Scientist: How does a nanobody grip a surface where aromatic side chains and exposed backbone lie among acidic residues? That is the problem posed by this site on an ABM domain-containing protein from Lacticaseibacillus.

The target is: MTNRIQTVFGTQAVLRTLLHNQDQQFLLAPSNHGADYALLDLSGTGKYAMPVSYRPIILTGQVALNEYIHFMHFGLTSDDVAVFEANMAKLIDQRDQYPGVGMMCLMREEGPEVNYMLMTSWLRGSNYFALKTTPAFKPLQAFTNRAASANGYFETGYKVVDPATLN

The starting nanobody is: QVQLVESGGGLVQAGGSLRLSCAASGFSNFVWRMEWYRQAPGKEREGVAAIYGNGHGTRYADSVKGRFTISRDNAKNTVYLQMNSLKPEDTAVYYCNVFLRRSGRVMERYWGQGTQVTVSA

Folding the sequences together gives this model.
Amino acid sequence: MTNRIQTVFGTQAVLRTLLHNQDQQFLLAPSNHGADYALLDLSGTGKYAMPVSYRPIILTGQVALNEYIHFMHFGLTSDDVAVFEANMAKLIDQRDQYPGVGMMCLMREEGPEVNYMLMTSWLRGSNYFALKTTPAFKPLQAFTNRAASANGYFETGYKVVDPATLN
Amino acid sequence: QVQLVESGGGLVQAGGSLRLSCAASGFSNFVWRMEWYRQAPGKEREGVAAIYGNGHGTRYADSVKGRFTISRDNAKNTVYLQMNSLKPEDTAVYYCNVFLRRSGRVMERYWGQGTQVTVSA
């Protein structure tokens, strides 16, 4: 397992210049207006000026081109760690039961704060939203509320760009 | 409406110092990450420094490490870039940006209009 996953934000034009490994680098187009593109690098060896770096805790499945990918950021406290990771492990352990699922990755943001990112990929965005309505997701919903009270919760959606469609 | 206003740019001789400020308004207190970028004439915009969390995490481009210091004042939603030992190659328009959650739960990135820094030999 790689010890580091990196993301870099920017315009499509700038991020395209950083792509050199089709198997481990992915260009992500934002689902929301106003959000930047992202480059997702699973190699652990990227050299970027301004990365956001994560250490994967659980990584299952694979990302594919044209899929929907969703990031959920949880700013938590040290008291939350054991319970949060246990609930996330339970959610991810059932991965193969979620229609349209690709990758599920729980990762810890590098740095002094207790920040987690849940990265999941799906055949379509509707598959992700369907997961949110299941009983398996309910324990995680409590952590979105907890992180929101500490102003540490956010989420972002993307589509994985097929480089062959770029000019 | 989110607004970012950079200030503190100007003309300075090599070896001098400047302090840039970026005041952010129009959102809640949650800011995931604030960054400084710069763009020299004829070059692509490049990252300079980043600060995240409650100000405890910082990162610098190699070309400015040891000379520049990023800091923030969470109460004022303002990020600073202290630039010391300035060199002519630091001449650029400096932009701040912020990753924030306004009132919903979606992270967004906003850019300022930039402030010019010119370092004479």
């Amino acid at each position: 397992m790689t010890n580091r996953i990196q993301t870099v934000f920017g315009t499509q034009a700038v991020l395209r210049t950083l792509l050199h490994n089709q198997d481990q680098q992915f260009l992500l187009a934002p689902s929301n207006h106003g959000a930047d593109y992202a480059l997702l690098d699973l190699s652990g060896t990227g050299k970027y000026a301004m990365p956001v770096s994560y250490r994967p805790i659980i990584l299952t499945g694979q990302v594919a081109l044209n899929e929907y990918i969703h990031f959920m950021h949880f700013g938590l406290t040290s008291d939350d760690v054991a319970v949060f990771e246990a609930n996330m492990a339970k959610l991810i352990d059932q991965r193969d039961q979620y229609p349209g699922v690709g990758m599920m990755c729980l990762m810890r943001e590098e740095g002094p704060e207790v920040n987690y990112m849940l990265m999941t990929s799906w055949l379509r965005g509707s598959n992700y939203f369907a997961l949110k309505t299941t009983p398996a997701f309910k324990p995680l919903q409590a952590f979105t509320n907890r992180a929101a009270s500490a102003n540490g919760y956010f989420e972002t959606g993307y589509k994985v760009v097929d480089p062959a469609t770029l000019n | 409406q989110v607004q970012l206003v950079e200030s503190g740019g100007g003309l300075v001789q090599a070896g001098g110092s400047l302090r840039l400020s970026c005041a952010a308004s129009g959102f809640s207190n949650f800011v995931w990450r604030m960054e400084w970028y710069r763009q020299a004439p004829g070059k692509e915009r490049e990252g300079v420094a980043a600060i995240y969390g409650n100000g405890h995490g910082t990162r610098y481009a190699d070309s400015v490490k040891g000379r520049f210091t990023i800091s923030r004042d969470n109460a004022k939603n303002t990020v600073y870039l202290q630039m010391n030992s300035l060199k002519p190659e630091d001449t650029a328009v400096y932009y701040c940006n912020v990753f924030l959650r306004r009132s919903g739960r979606v992270m967004e990135r906003y850019w300022g209009q930039g402030t010019q820094v010119t370092v004479s030999a």

Colleague: Every structure and binding outcome here is computed, not measured. Numbering runs sequentially along each chain, without an antibody scheme. Initially, the binder's F30, W32, F99 and M107 cover a patch around target F9 and F154, while its R109 forms a salt bridge with target D36. Each variant is built on and compared with the best design so far, the reference.

Scientist: What does F30N/R105S/R109F do?

Colleague: It is expected to reduce affinity sharply. In the reference, F30 in CDR1 lies against target N151, G152 and F154, and R105 in CDR3 against target Y153 and E155. Both become small and polar, while F109 cannot form a salt bridge. The variant has no reliable pose, so the cause is unresolved.

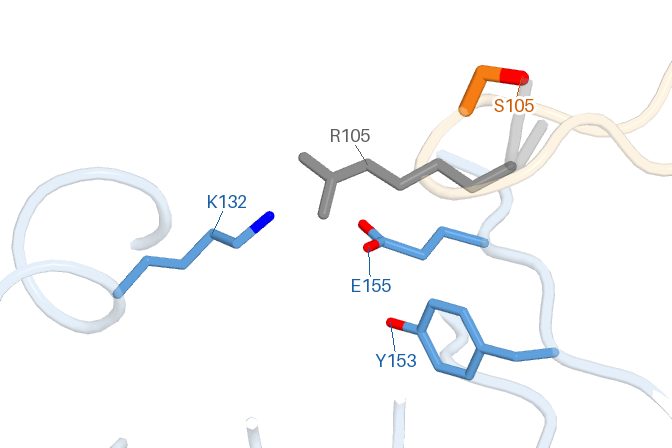
R105S is shown near target K132, Y153 and E155, with the old side chain gray, the new one orange and target residues blue. Here and below, any dashes link polar atoms that lie close in one sampled model; a bond that most other predictions lack is treated as absent in the text.

Scientist: And G47F/Y52D/R109E?

Colleague: That comes out far behind in the prediction. Framework G47 and CDR2 Y52 only graze the target beforehand, whereas R109 pairs with target D36. Reversing that charge plausibly creates repulsion, though the new placement is uncertain and the other mutations may contribute.

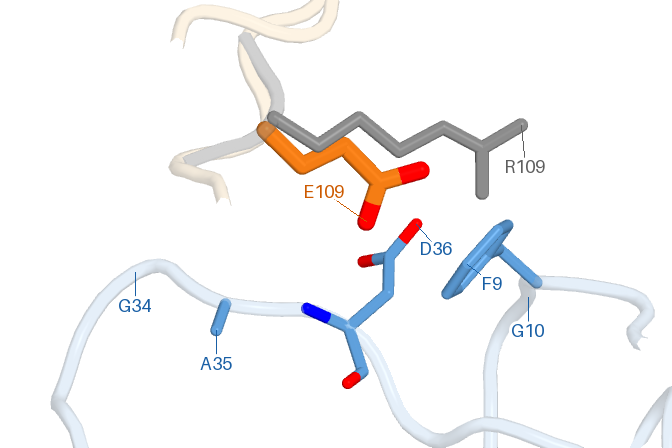
R109E is laid onto the earlier design's pose, near target F9, A35 and D36.

Scientist: How about F30L/A49S/F99D?

Colleague: It is expected to be a much weaker binder. Framework A49 has little contact to lose, but F30 and CDR3's F99 rest on target F154 and F9, respectively. Removing both rings and putting a carboxylate by a nonpolar patch could be costly, although no dependable complex emerges to support this.

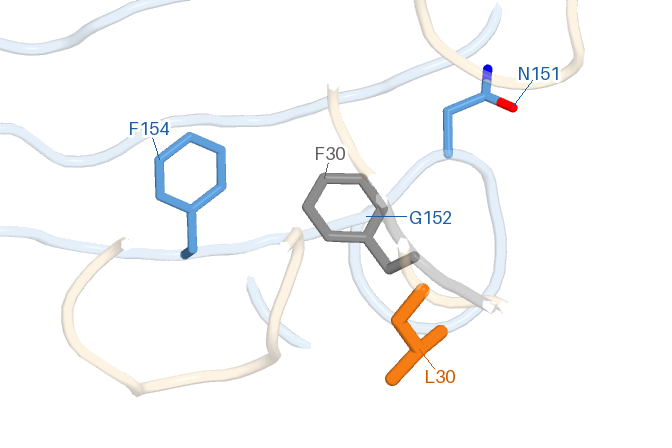
F30L appears beside target N151, G152 and F154.

Scientist: What happens with Y52T/N54S/R101K?

Colleague: The modelled interface improves greatly, and this becomes the reference. In CDR2, Y52 had only skimmed target E109 and E110, and N54 had rested against target E113. Now T52 and S54 both touch that glutamate and hydrogen-bond to it. In CDR3, K101 keeps arginine's bond to the backbone of target Y153. Two short hydroxyl donors suit a carboxylate and may explain the gain, but no mutation is isolated.

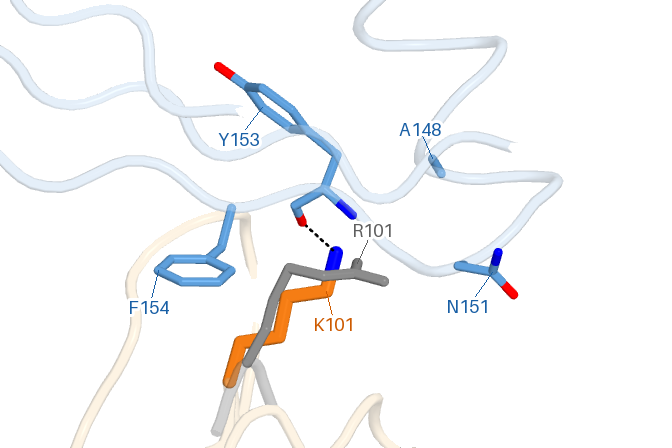
R101K is shown with target N151, Y153 and F154.

Scientist: Where does V48I/R105Y/R109F land?

Colleague: Far behind the new reference in the prediction. There, binder R105 and R109 form salt bridges with target E155 and D36, and R109 also bonds to the backbone of target F9. Framework V48 hardly participates. Aromatic rings cannot replace those charge pairs, a possible explanation that remains tentative without a credible pose.

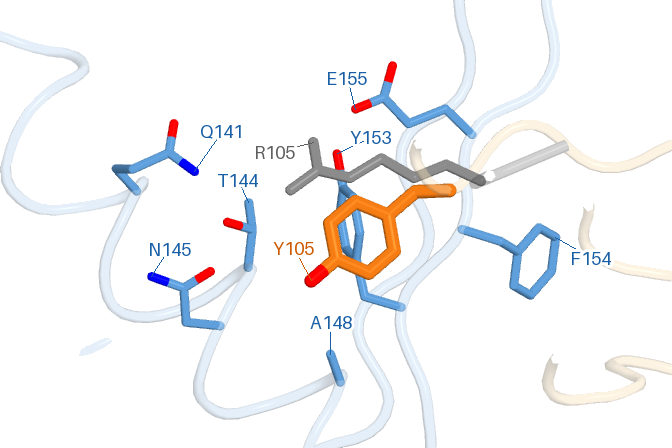
R105Y is drawn among target T144, Y153 and E155.

Scientist: What about F30L/G47M/T52Y?

Colleague: Predicted affinity falls steeply. The mutations remove the F30 ring, enlarge a framework position near target M50, and replace the threonine bonded to target E113. Any could matter, and the binder can no longer be placed with confidence.

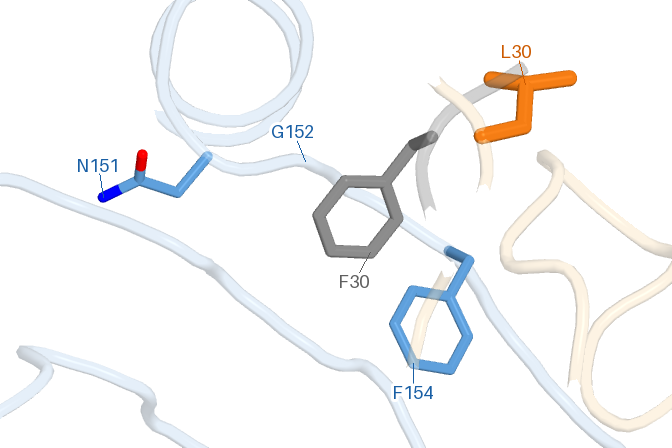
Target N151, G152 and F154 accompany F30L.

Scientist: How does S28T/A50S/T52S fare?

Colleague: The modelled interface deteriorates. Binder position 28 in CDR1 still has no stable contact, and position 50 in CDR2 still brushes target M50. S52 keeps the hydrogen bond to target E113 but loses threonine's packing, so the methyl group may be useful. Binder R33 and K101 also lose bonds to the target backbone, which complicates that reading.

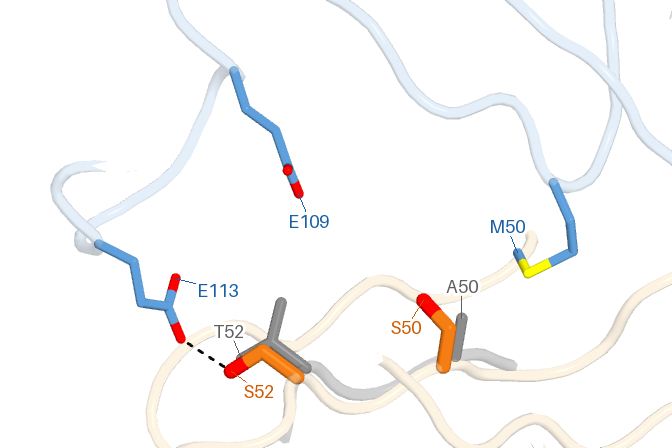
T52S and A50S are shown with target M50, E109 and E113.

Scientist: And R105H alone?

Colleague: Predicted affinity is essentially unchanged, so R105 stays. Histidine retains packing against target Y153 and the backbone pairing with target E155. It gives up the salt bridge and a bond to target T144, but also ends a close approach to the positive target K132. Those effects may offset each other.

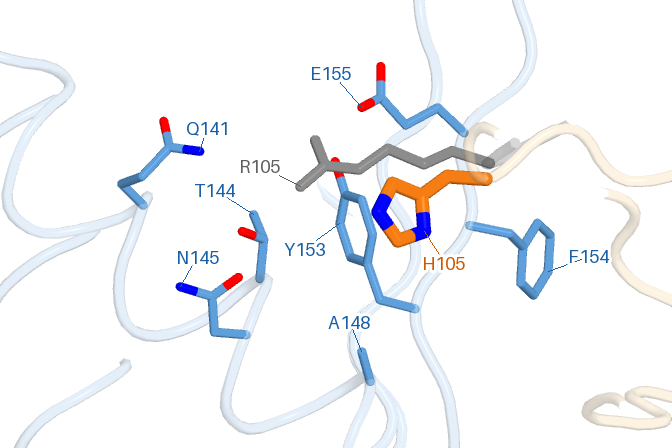
R105H appears near target T144, Y153 and E155.

Scientist: What does T52E change?

Colleague: It is expected to reduce affinity greatly. The hydroxyl bonded to target E113 gives way to a negative charge near target E109, so repulsion and the lost bond are likely causes. Binder R33 also loses its bond to target P51, and new framework contacts with target M50 and V14 apparently cannot compensate.

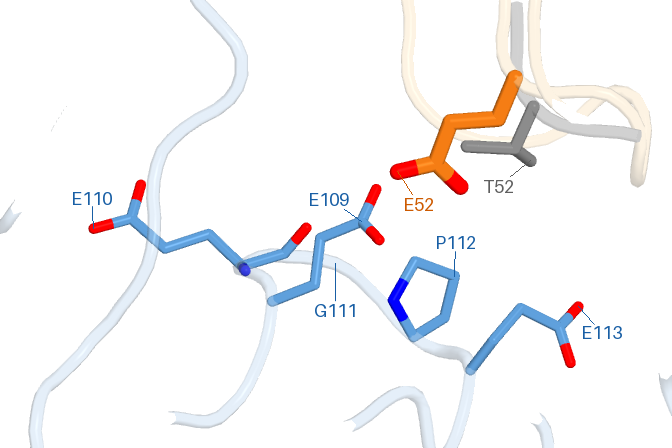
T52E is drawn beside target E109, P112 and E113.

Scientist: How does N29K/V106G/M107L compare?

Colleague: It comes out ahead in the prediction, and all three mutations carry forward. In CDR3, L107 reaches target F9 as well as target F154, methionine's partner, so a branched nonpolar chain may fit better. Binder position 106 remains marginal, and position 29 in CDR1 makes no lasting contact. Binder F30 and W32 actually lose some packing, so the contacts explain the gain only partly.

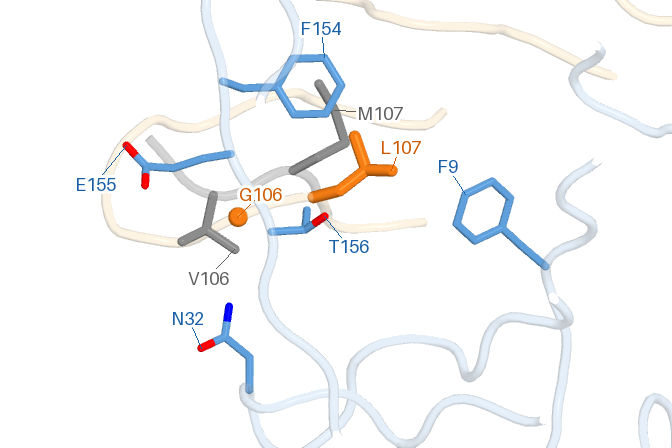
M107L and V106G are shown with target F9, N32, F154 and T156.

Scientist: What about S54Q?

Colleague: This is expected to enhance affinity and joins the reference. Serine was hydrogen-bonded to target E113. Glutamine lies against target E113 and N151 and bonds to target N115, while binder F30 regains contact with target G152. The longer, neutral side chain seems to span a gap that serine cannot.

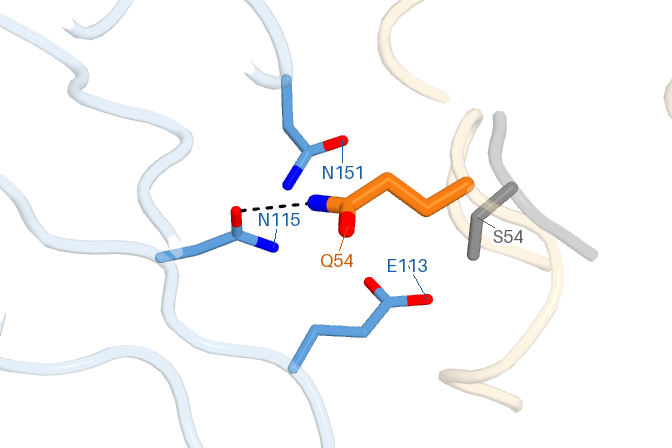
S54Q appears among target E113, N115 and N151.

Scientist: And F30N/G47T/V48L?

Colleague: That is expected to be a weaker binder. N30 loses the ring's contacts with target G152 and F154. In the framework, T47 now meets target M50 and L48 stays peripheral, but binder Y37 loses its own packing there, and binder R59 leaves target P51. Lost nonpolar contact may outweigh the additions, including a bond from binder S103 to target E155.

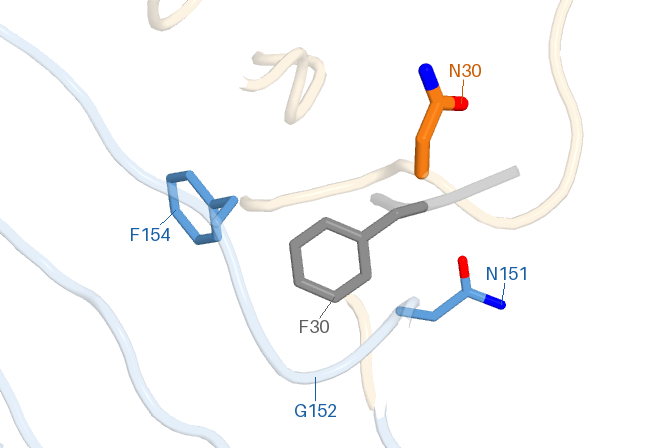
F30N is drawn with target N151, G152 and F154.

Scientist: What follows from F30Q/G47F/Q54K?

Colleague: A large drop in predicted affinity. The variant removes the ring against target F154, adds bulk near target M50, and replaces the amide bonded to target N115. With no trustworthy pose, those effects cannot be separated.

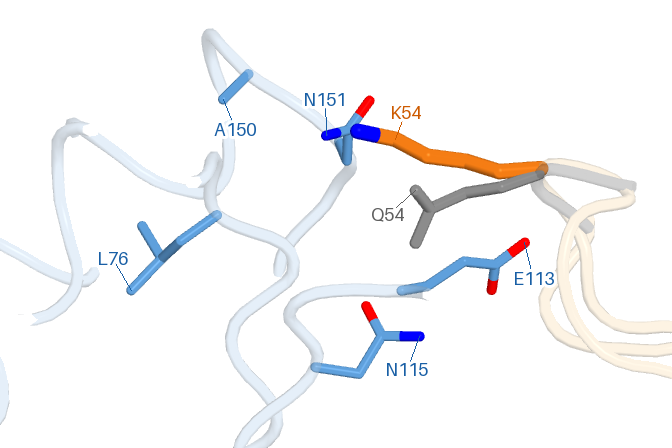
Q54K is laid onto the earlier design's pose, beside target E113, N115 and N151.

Scientist: How does F99Y/G106P/L107F do?

Colleague: The modelled interface deteriorates severely. Y99 still meets target F9, P106 now lies against target P30, N32 and A35, and F107 covers target F9 and T156 besides F154. However, binder T52 loses packing with target E113, and R109 loses its bond to target F9. A bulkier, stiffer CDR3 may gain local contact while unsettling the overall fit.

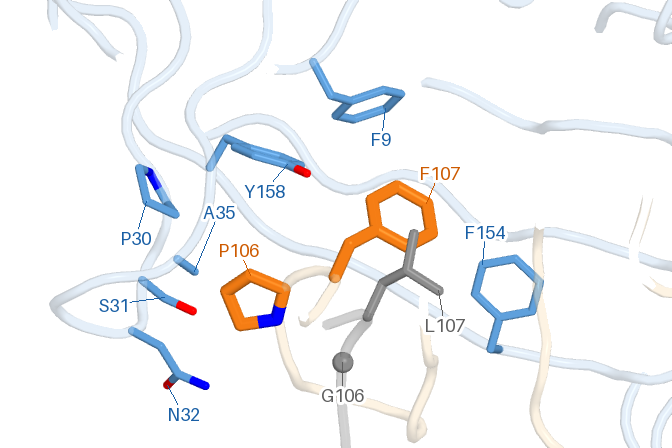
L107F and G106P appear with target F9, P30, N32, A35 and F154.

Scientist: What does Q54T do?

Colleague: It comes out behind in the prediction. Threonine touches and bonds to target E113, but lacks glutamine's contacts with target N115 and N151. The backbone of binder G57 also loses its bond to that glutamate. As with serine, shorter reach is a plausible limitation.

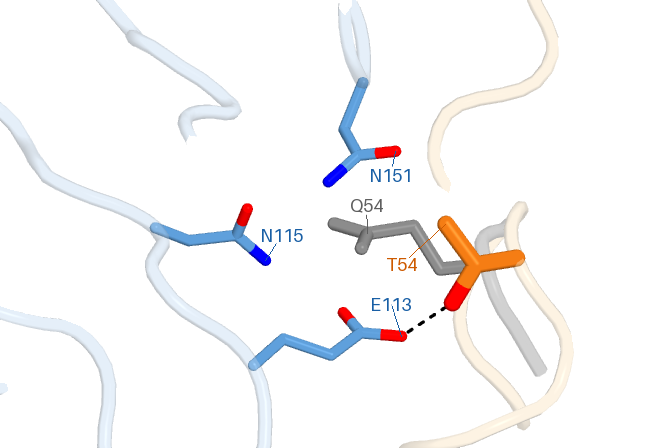
Q54T is shown beside target E113, N115 and N151.

Scientist: And K101R?

Colleague: The two are about level in the prediction, and lysine stays. In this reference K101 rests on target F154. Arginine adds target G152 just as binder F30 loses it, which looks like an even exchange. It also suggests that the earlier gain from Y52T/N54S/R101K owes more to CDR2.

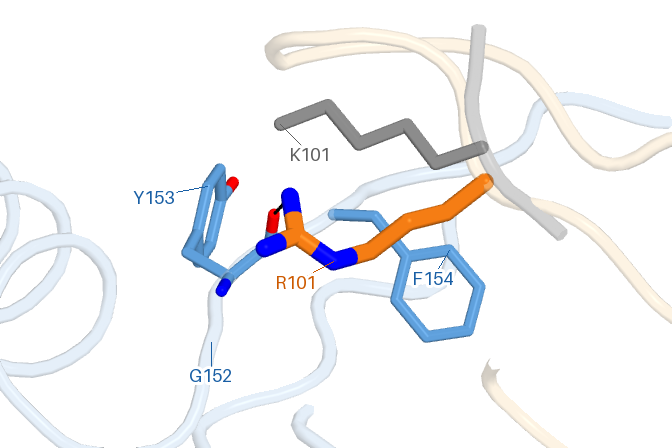
K101R is drawn near target G152, Y153 and F154.

Scientist: What happens with F30L/A49S/L107N?

Colleague: Expected affinity holds roughly steady, leaving the reference in place. L30 only grazes the target, as framework position 49 does before and after. N107 leaves target F154 for target F9 and T156, hydrogen-bonding to target T156 and Y158 and to the backbone of target D36. These gains may balance the lost ring and rearranged CDR2 contacts, including the loss of Q54's bond to target N115.

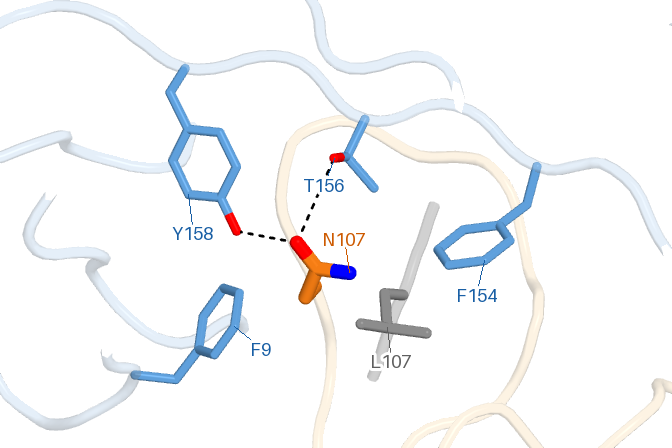
L107N appears with target F9, F154, T156 and Y158.

Scientist: How about G106R?

Colleague: It is expected to be a far weaker binder. Like glycine, arginine scarcely contacts target N32 and E155. Elsewhere, binder Q54 and G57 lose their hydrogen bonds and R59 leaves target M50, while other contacts form. The local contacts do not explain so large a drop, though an altered loop shape might.

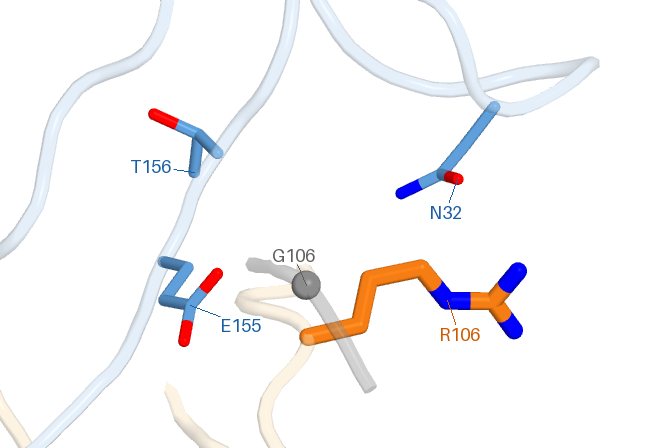
G106R is shown near target N32, E155 and T156.

Scientist: Which design is best overall?

Colleague: The one carrying N29K/Y52T/N54Q/R101K/V106G/M107L, which comes out far ahead of the start in the prediction and has a confidently modelled interface.

Its sequence is: QVQLVESGGGLVQAGGSLRLSCAASGFSKFVWRMEWYRQAPGKEREGVAAITGQGHGTRYADSVKGRFTISRDNAKNTVYLQMNSLKPEDTAVYYCNVFLKRSGRGLERYWGQGTQVTVSA

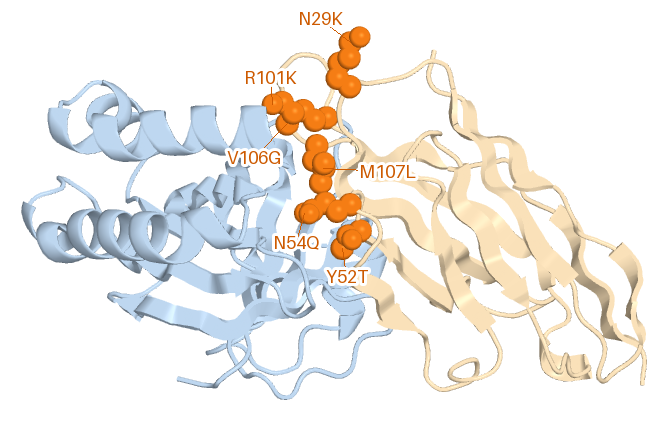
The whole final complex shows the target in pale blue and the binder in pale orange, with side chains that differ from the start as orange spheres.

Scientist: So what does this target want from a binder?

Colleague: The predictions favor nonpolar cover over target F9 and F154, supplied by binder F30, W32, F99 and L107, although leucine at 30 with asparagine at 107 is tolerated in one combination. Near target E113, they favor neutral hydrogen-bonding groups: threonine at binder position 52, and at 54 a glutamine long enough to reach target N115 and N151.

Around that center, binder R109 pairs with target D36, R33 and R59 bond to the target backbone, and Y37 meets target M50. Binder position 101 accepts lysine or arginine, 105 accepts arginine or histidine, and 106 does best as glycine among the variants tried.

The clearest things to avoid in the binder are glutamate at 52, arginine at 106 and shortening Q54 to serine or threonine. Replacing F99 or R109, or enlarging G47, also accompanies weaker predicted binding every time, but always alongside other mutations.